Student: The starting design is an 88-residue minibinder against a putative adenylate kinase from Halobacterium salinarum.

The target sequence is: MRVAVTGTPGTGKTTATGRLDTALDVAHLNDLVGTEGLYDGVDADRGSKIVDVDAVRDHFAGREDVLVESHLAHRLDDLDAVVVLRCAPETLATRLQDRGDSPEKAAENADSEALAIILSEAVRGHGADAVYEIDTTDRSPDAVAAAIQAVLDGDREPSAGTVDYTDYV

The binder starts as: SVKREGRDVQAKFALVRNEAALLLMQAKRGLVSPEETARQLAQFEKRFERTEAEGAVVEAKAEAEGLGEEIQFGKAAAQVRSVFDRLR

Predicted structure:
């Protein structure tokens, strides 16, 4: 079973996936990019590594029983389930600034979340039958983890397009 | 199956809604003219007429048209002021 947990930065992917009780191998891509060299250059303006998506795909090629957590995880091939975490853009911007992101970066991510960019990429790449949209707004990390667990257990139906934050823009 | 078809339809309409919002945001940011945005949304409106996506497209188009009217009013006012300044 190959699962992605994706979403705009600040939706709580890392915290929720860290609370799963699962036999799947949980891989946090931000950690692996550095340790496995899965990048091609550095963004001089932001001081961050430019993720090499093809290298990431090669790293996970043919691996079974894996859950990959990243805002890029939906770009992997052959996923059985793509969980897309959503969050109210105002809440997202606040979280990002509270953790040290600039107001400009927080606003970019809030706009991206309002436009559902990652959800759209997930649906186009994997089809609606593989996508599980989970709104994290006003939910505890344990409640979000339980919702992800229900997807893993087959107790939740695919759903996409049920969360609409486009009024933010 | 009927359930699968319903999910595919729901997802398609959500993507159309999100695309309409992107077009409108680009106009609000001055990246695309409100007139071009309204033209693109009119094409979406025609394509998705009588579907669940129509409402969101029509609302975005109306907002883009209103934005264009506001910008043209501002340009006209600035042009009148510029003429007065040159006559002094």

How does it sit on the target?

Tutor: It lies along its first helix. At one end, binder Arg4 and Arg7 form salt bridges with target Asp129. Midway, binder Arg17 pairs with target Asp164. Farther on, binder Asn18, Leu22 and Met25 gather around target Leu115, and binder Arg29 pairs with target Asp111. All the structures and effects we discuss are computed predictions, untested by experiment.

Student: Does R17Y make it a weaker binder?

Tutor: Yes, far weaker in the prediction. Binder Arg17 lies against target Asp164, pairs with its charge and hydrogen-bonds to the backbone of target Gly161. With tyrosine, the binder has no reliable placement. A stiff, neutral ring probably cannot replace a flexible, positive side chain beside that acid.

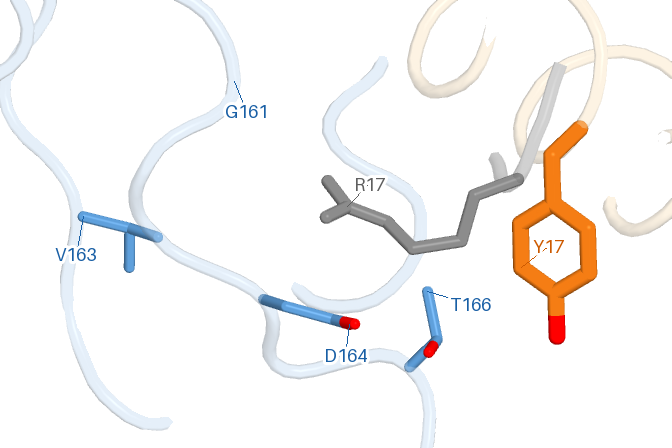
R17Y is shown with the old side chain in gray, the new one in orange, and target Gly161, Val163, Asp164 and Thr166 in blue. Throughout, dashed lines are the polar contacts of just the one model drawn; the discussion ignores those that don't recur across predictions.

Student: In the model, does N18H tighten or loosen the complex?

Tutor: It loosens the modelled complex greatly. Binder Asn18 rests against target Leu115, while the histidine candidate cannot be positioned with confidence. The ring may fit poorly where the small amide sits.

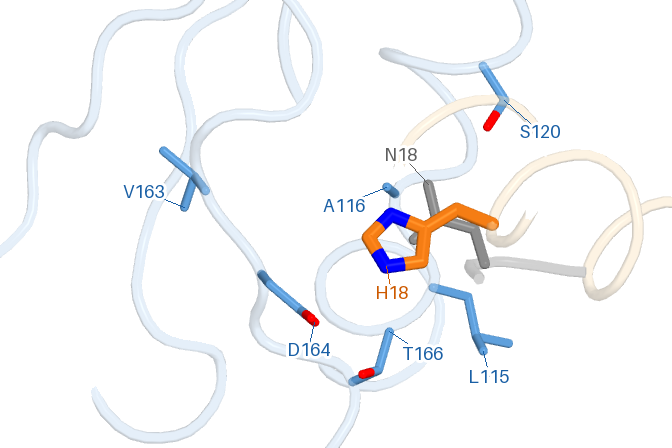
N18H is shown with target residues including Leu115, Ala116 and Ser120.

Student: Is binding lost with L22V?

Tutor: No, predicted binding is about preserved. Leucine and valine at binder position 22 both touch target Leu115, so a smaller hydrophobic group seems adequate. Elsewhere, binder Lys3 and Glu19 gain salt bridges, with no clear net benefit. The starting design remains the baseline.

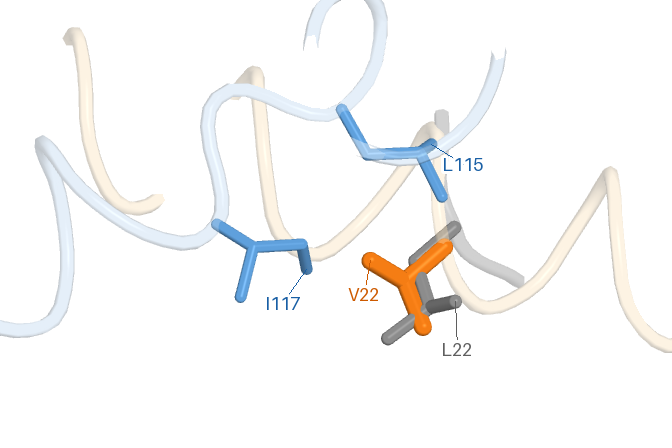
L22V is shown beside target Leu115 and Ile117.

Student: For R7Y, which way does binding move, if at all?

Tutor: Downward: predicted binding deteriorates. Binder Arg7 forms salt bridges with target Asp129 and Glu157 and leans on target Pro158. Tyrosine keeps the proline contact, touches target Ala128 and Asp129, and hydrogen-bonds to target Glu157. Those contacts apparently cannot make up for losing a positive charge in an acidic patch.

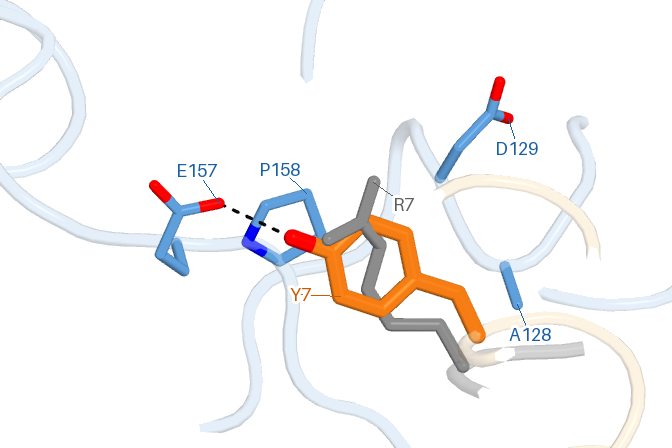
R7Y is shown with target Ala128, Asp129, Glu157 and Pro158.

Student: Does Q10N weaken the binder?

Tutor: Yes, it is predicted to be much weaker. Binder Gln10, on the first helix, only grazes target loop residues Ala160 and Gly161, yet the shorter asparagine leaves no dependable binding arrangement. Reach may matter, though such light contact hardly explains so large a drop.

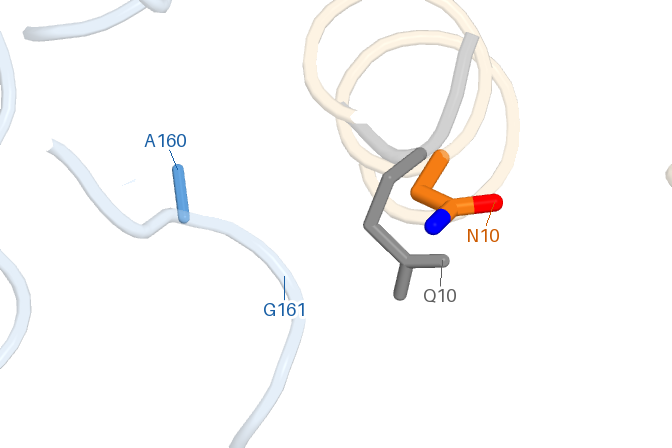
Q10N is shown near target Ala160 and Gly161.

Student: Does D8E tighten or loosen the complex?

Tutor: It tightens the modelled complex slightly. Binder Asp8 sits near target Asp129, negative beside negative. Glutamate has the same neighbour, but also touches target Ala128 and hydrogen-bonds to its backbone, plausibly thanks to its extra length. D8E joins the baseline.

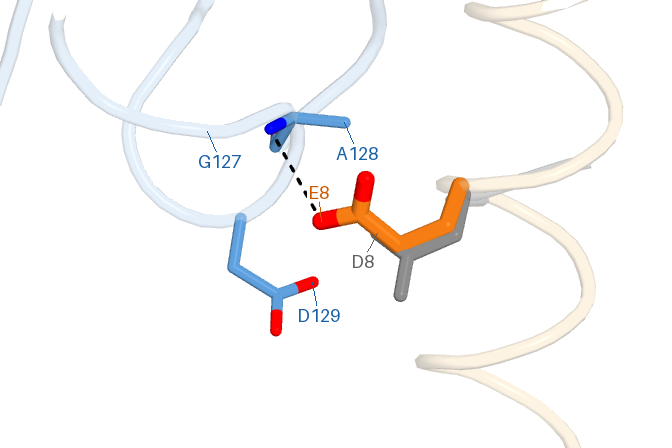
D8E is shown with target Gly127, Ala128 and Asp129.

Student: Is binding lost with M25V?

Tutor: Yes, predicted binding declines. Binder Met25 stretches across target Asp111, Leu115 and Val169. Valine keeps the hydrophobic partners but misses the aspartate, and binder Asn18 comes away from target Leu115. A long, flexible side chain seems to cover this surface better than a short, branched one.

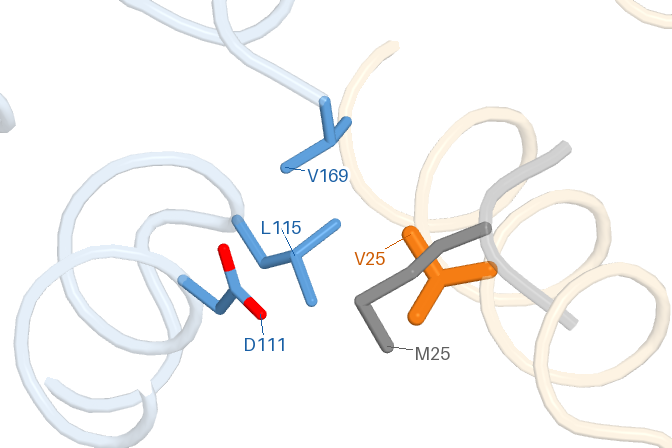
M25V is shown with target Asp111, Leu115 and Val169.

Student: What is the direction of any change with Q10K?

Tutor: Upward: predicted binding improves. Binder Gln10 now brushes target Ala160 and Thr162, and lysine adds only a faint touch on target Gly161. The contacts explain little, but a longer, positive side chain may suit this acidic target. The baseline becomes D8E/Q10K.

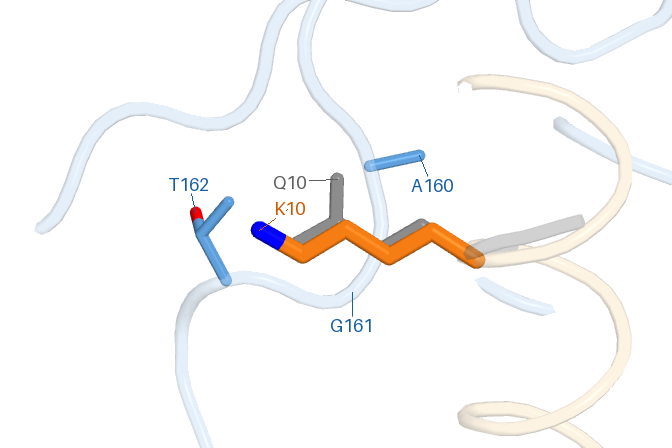
Q10K is shown beside target Ala160, Gly161 and Thr162.

Student: Does L15P make a weaker binder?

Tutor: Yes, far weaker by prediction. Binder Leu15 nestles against target Ser120 and Val123, and with proline no trustworthy complex emerges. Proline removes that bulk and lacks the backbone hydrogen a helix needs, so it probably disturbs the middle of the binding helix.

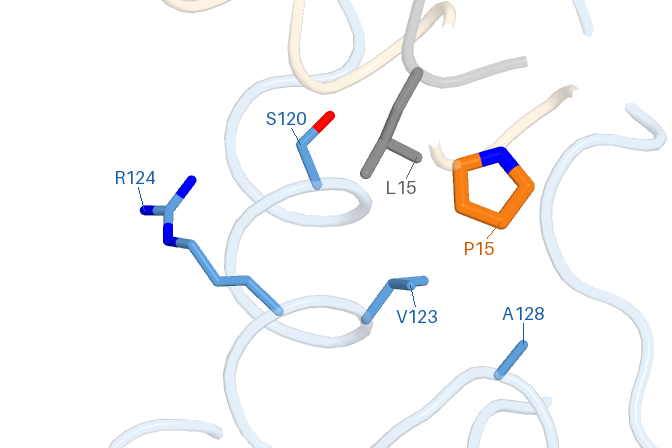
L15P is shown with target Ser120, Val123, Arg124 and Ala128.

Student: Is the complex tighter or looser with R4K?

Tutor: Looser, in the model. Binder Arg4 both touches target Asp129 and forms a salt bridge with it, whereas lysine only touches it. Charge alone seems insufficient here: arginine's longer reach and broad tip may meet the carboxylate better.

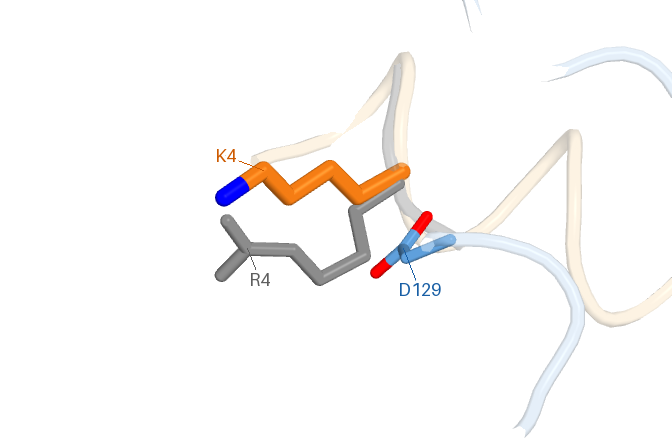
R4K is shown beside target Asp129.

Student: Is any binding lost with F44L?

Tutor: No, it is predicted to stay about level. Position 44 is on the binder's second helix, where neither side chain holds a target contact. Elsewhere, losses such as binder Arg4's salt bridge may offset gains such as binder Phe84 meeting target Thr166. The swap is not kept.

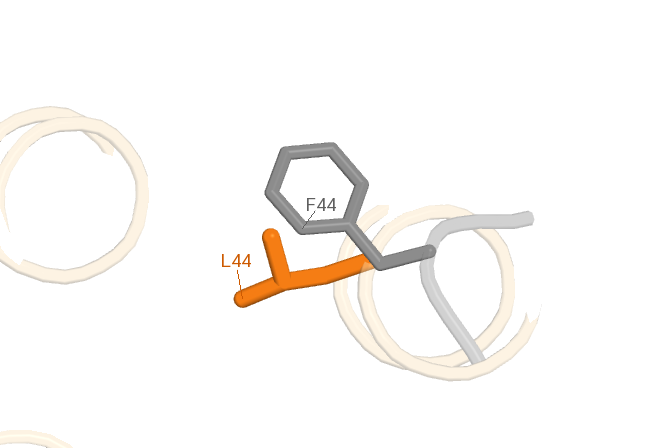
F44L is shown with the old binder laid onto the new pose and no target residue near enough to draw.

Student: Which way, if any, does A78S shift binding?

Tutor: Upward: computed binding improves. Neither alanine nor serine at this position on the binder's third helix steadily touches the target. Binder Leu24 newly meets target Val169, so the benefit may be indirect, though the contacts do not show how. The baseline is now D8E/Q10K/A78S.

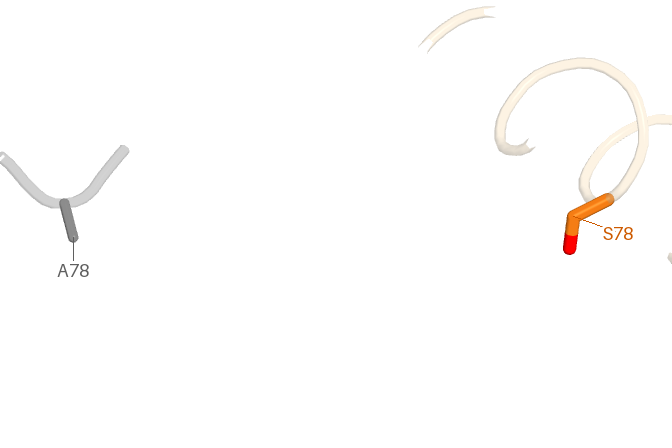
A78S is shown with the old binder overlaid on the new pose and no target residue within drawing range.

Student: On this baseline, does N18H weaken the binder?

Tutor: Yes, predicted binding is again far weaker. Binder Asn18 still lies against target Leu115, and histidine again leaves the binder's placement uncertain. The swaps adopted since do not seem to make it any more acceptable.

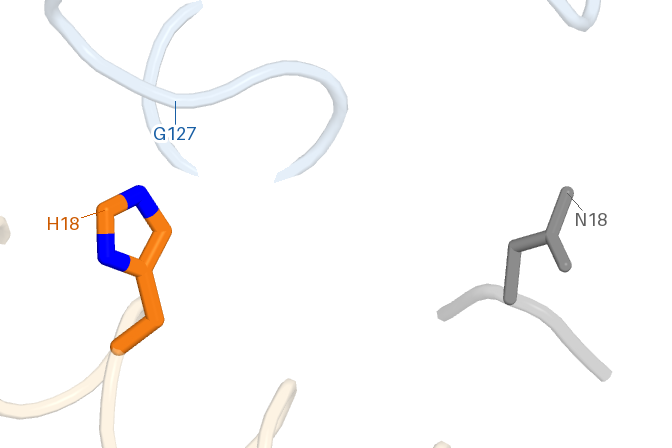
N18H is shown with target Gly127, the old binder laid onto the new pose.

Student: Does N18Y tighten or loosen the complex?

Tutor: It loosens the modelled complex. Tyrosine trades target Leu115 for target Ala116, Leu119 and Thr166, and hydrogen-bonds to the backbone of target Val163. Meanwhile, binder Arg17, Leu24 and Met25 lose their packing against target Asp164, Val169 and Asp111, respectively. A ring here may unsettle its neighbours, although size cannot be the whole story, since the smaller histidine fares worse.

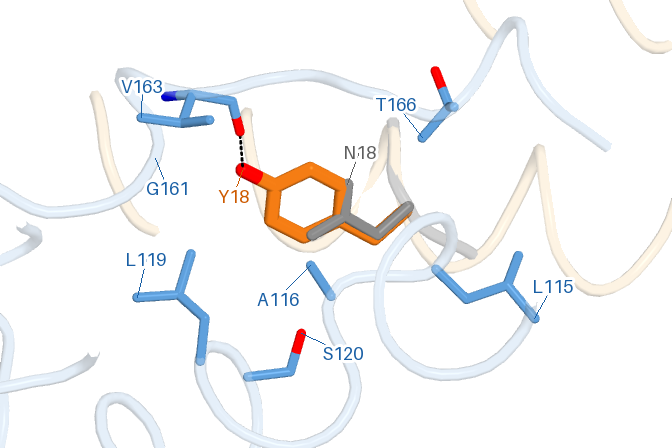
N18Y is shown with target residues including Leu115, Ala116, Leu119, Val163 and Thr166.

Student: Is binding lost with E63W?

Tutor: Yes, it is expected to decline. Binder Glu63, on the second helix, skims target Val169, while tryptophan finds no lasting partner. Binder Arg4 loses its salt bridge and binder Glu8 leaves target Ala128, although binder Lys10 and Asn18 gain contacts. F44L shows the same losses at little cost, so the cause is unclear.

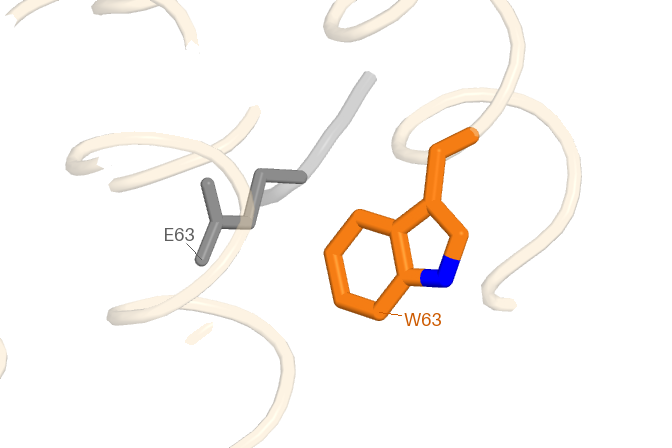
E63W is shown with the old binder superimposed on the new pose and no target residue close enough to include.

Student: For E8A, what is the direction of any change?

Tutor: Downward: predicted binding deteriorates sharply. Binder Glu8 touches target Ala128 and hydrogen-bonds to its backbone, and the alanine candidate finds no convincing placement. Removing an acid beside target Asp129 might look helpful, yet both acids fare better here than alanine. The hydrogen bond cannot fully explain that, because aspartate manages without it.

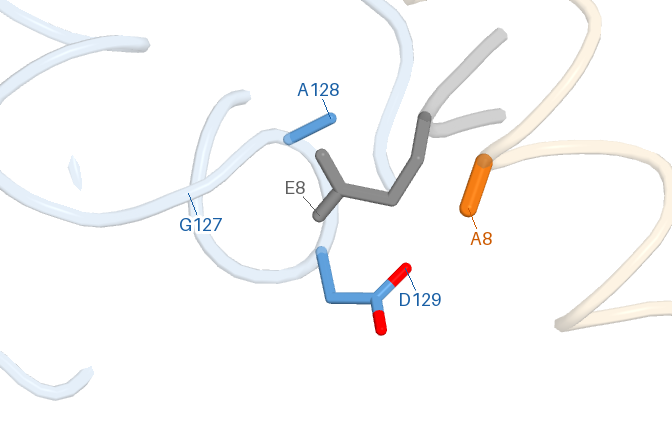
E8A is shown with target Gly127, Ala128 and Asp129.

Student: Does K10R make this a weaker binder?

Tutor: No, a far stronger one in the prediction. Binder Lys10 only brushes the target loop from Ala160 to Thr162, whereas arginine settles against target Gly161. Its flat tip may suit the backbone that glycine leaves exposed.

The gain may also come from nearby adjustments. Binder Arg17 now hydrogen-bonds to the backbone of target Val163 and touches target Thr166, and binder Asn18 hydrogen-bonds to target Ser120. In exchange, binder Glu8 leaves target Ala128, and binder Ala14 leaves target Gly161. K10R enters the baseline.

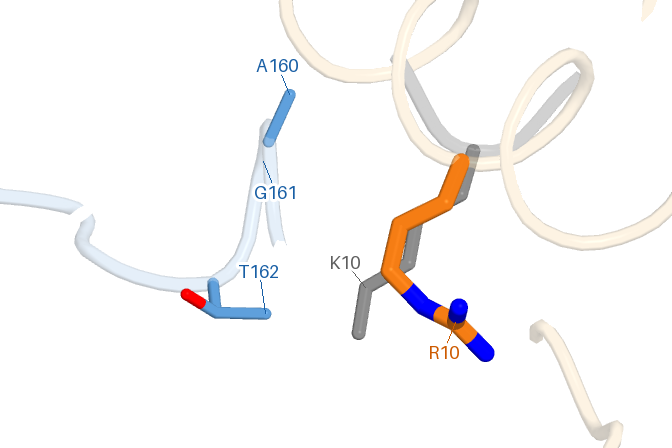
K10R is shown with target Ala160, Gly161 and Thr162.

Student: Does Q79N tighten or loosen the complex?

Tutor: Neither; modelled binding is about unchanged. Binder Gln79, on the third helix, rests against target Asp164. Asparagine keeps that contact and adds a hydrogen bond, but among other shifts, binder Arg17 and Arg86 bring their positive charges close together. Such effects may cancel, and the baseline keeps glutamine.

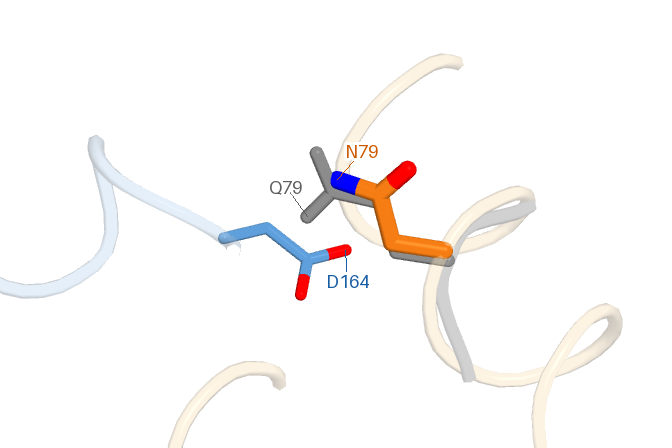
Q79N is shown beside target Asp164.

Student: Which design comes out best overall?

Tutor: The D8E/Q10R/A78S candidate, which has a confidently modelled interface and is predicted to bind far better than the start.

Its sequence is: SVKREGREVRAKFALVRNEAALLLMQAKRGLVSPEETARQLAQFEKRFERTEAEGAVVEAKAEAEGLGEEIQFGKAASQVRSVFDRLR

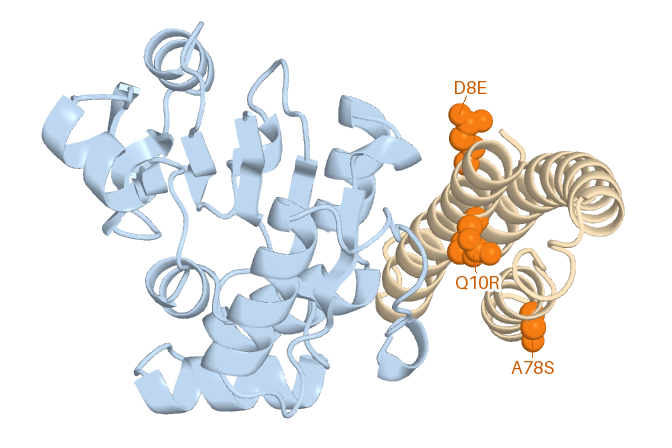
The whole final complex is shown with the target in pale blue, the binder in pale orange and the D8E/Q10R/A78S side chains as orange spheres.

Student: What does this target want from a binder?

Tutor: The predictions favor a helix that offers arginines to the target's acids and loop backbone. Binder Arg4 and Arg7 pair with target Asp129, and binder Arg17 with target Asp164. At binder position 10, by target Gly161, length and positive charge appear to help: arginine beats lysine, lysine beats glutamine, and asparagine trails far behind.

They also favor hydrophobic cover, with binder Leu15 on target Ser120 and Val123, leucine or valine at binder position 22 on target Leu115, and the long binder Met25 spanning target Asp111, Leu115 and Val169. Binder position 18 does best with the small amide of asparagine, and position 8 with an acid, glutamate by a slight margin. Binder Ser78 helps without steady target contact.

On the binder, the predictions argue against tyrosine at 7 or 17, histidine or tyrosine at 18, proline at 15 and tryptophan at 63. They also disfavor shortening to lysine at 4, alanine at 8 or valine at 25. Extra contacts alone do not bring a predicted gain, particularly when they cost a salt bridge or a neighbour's packing.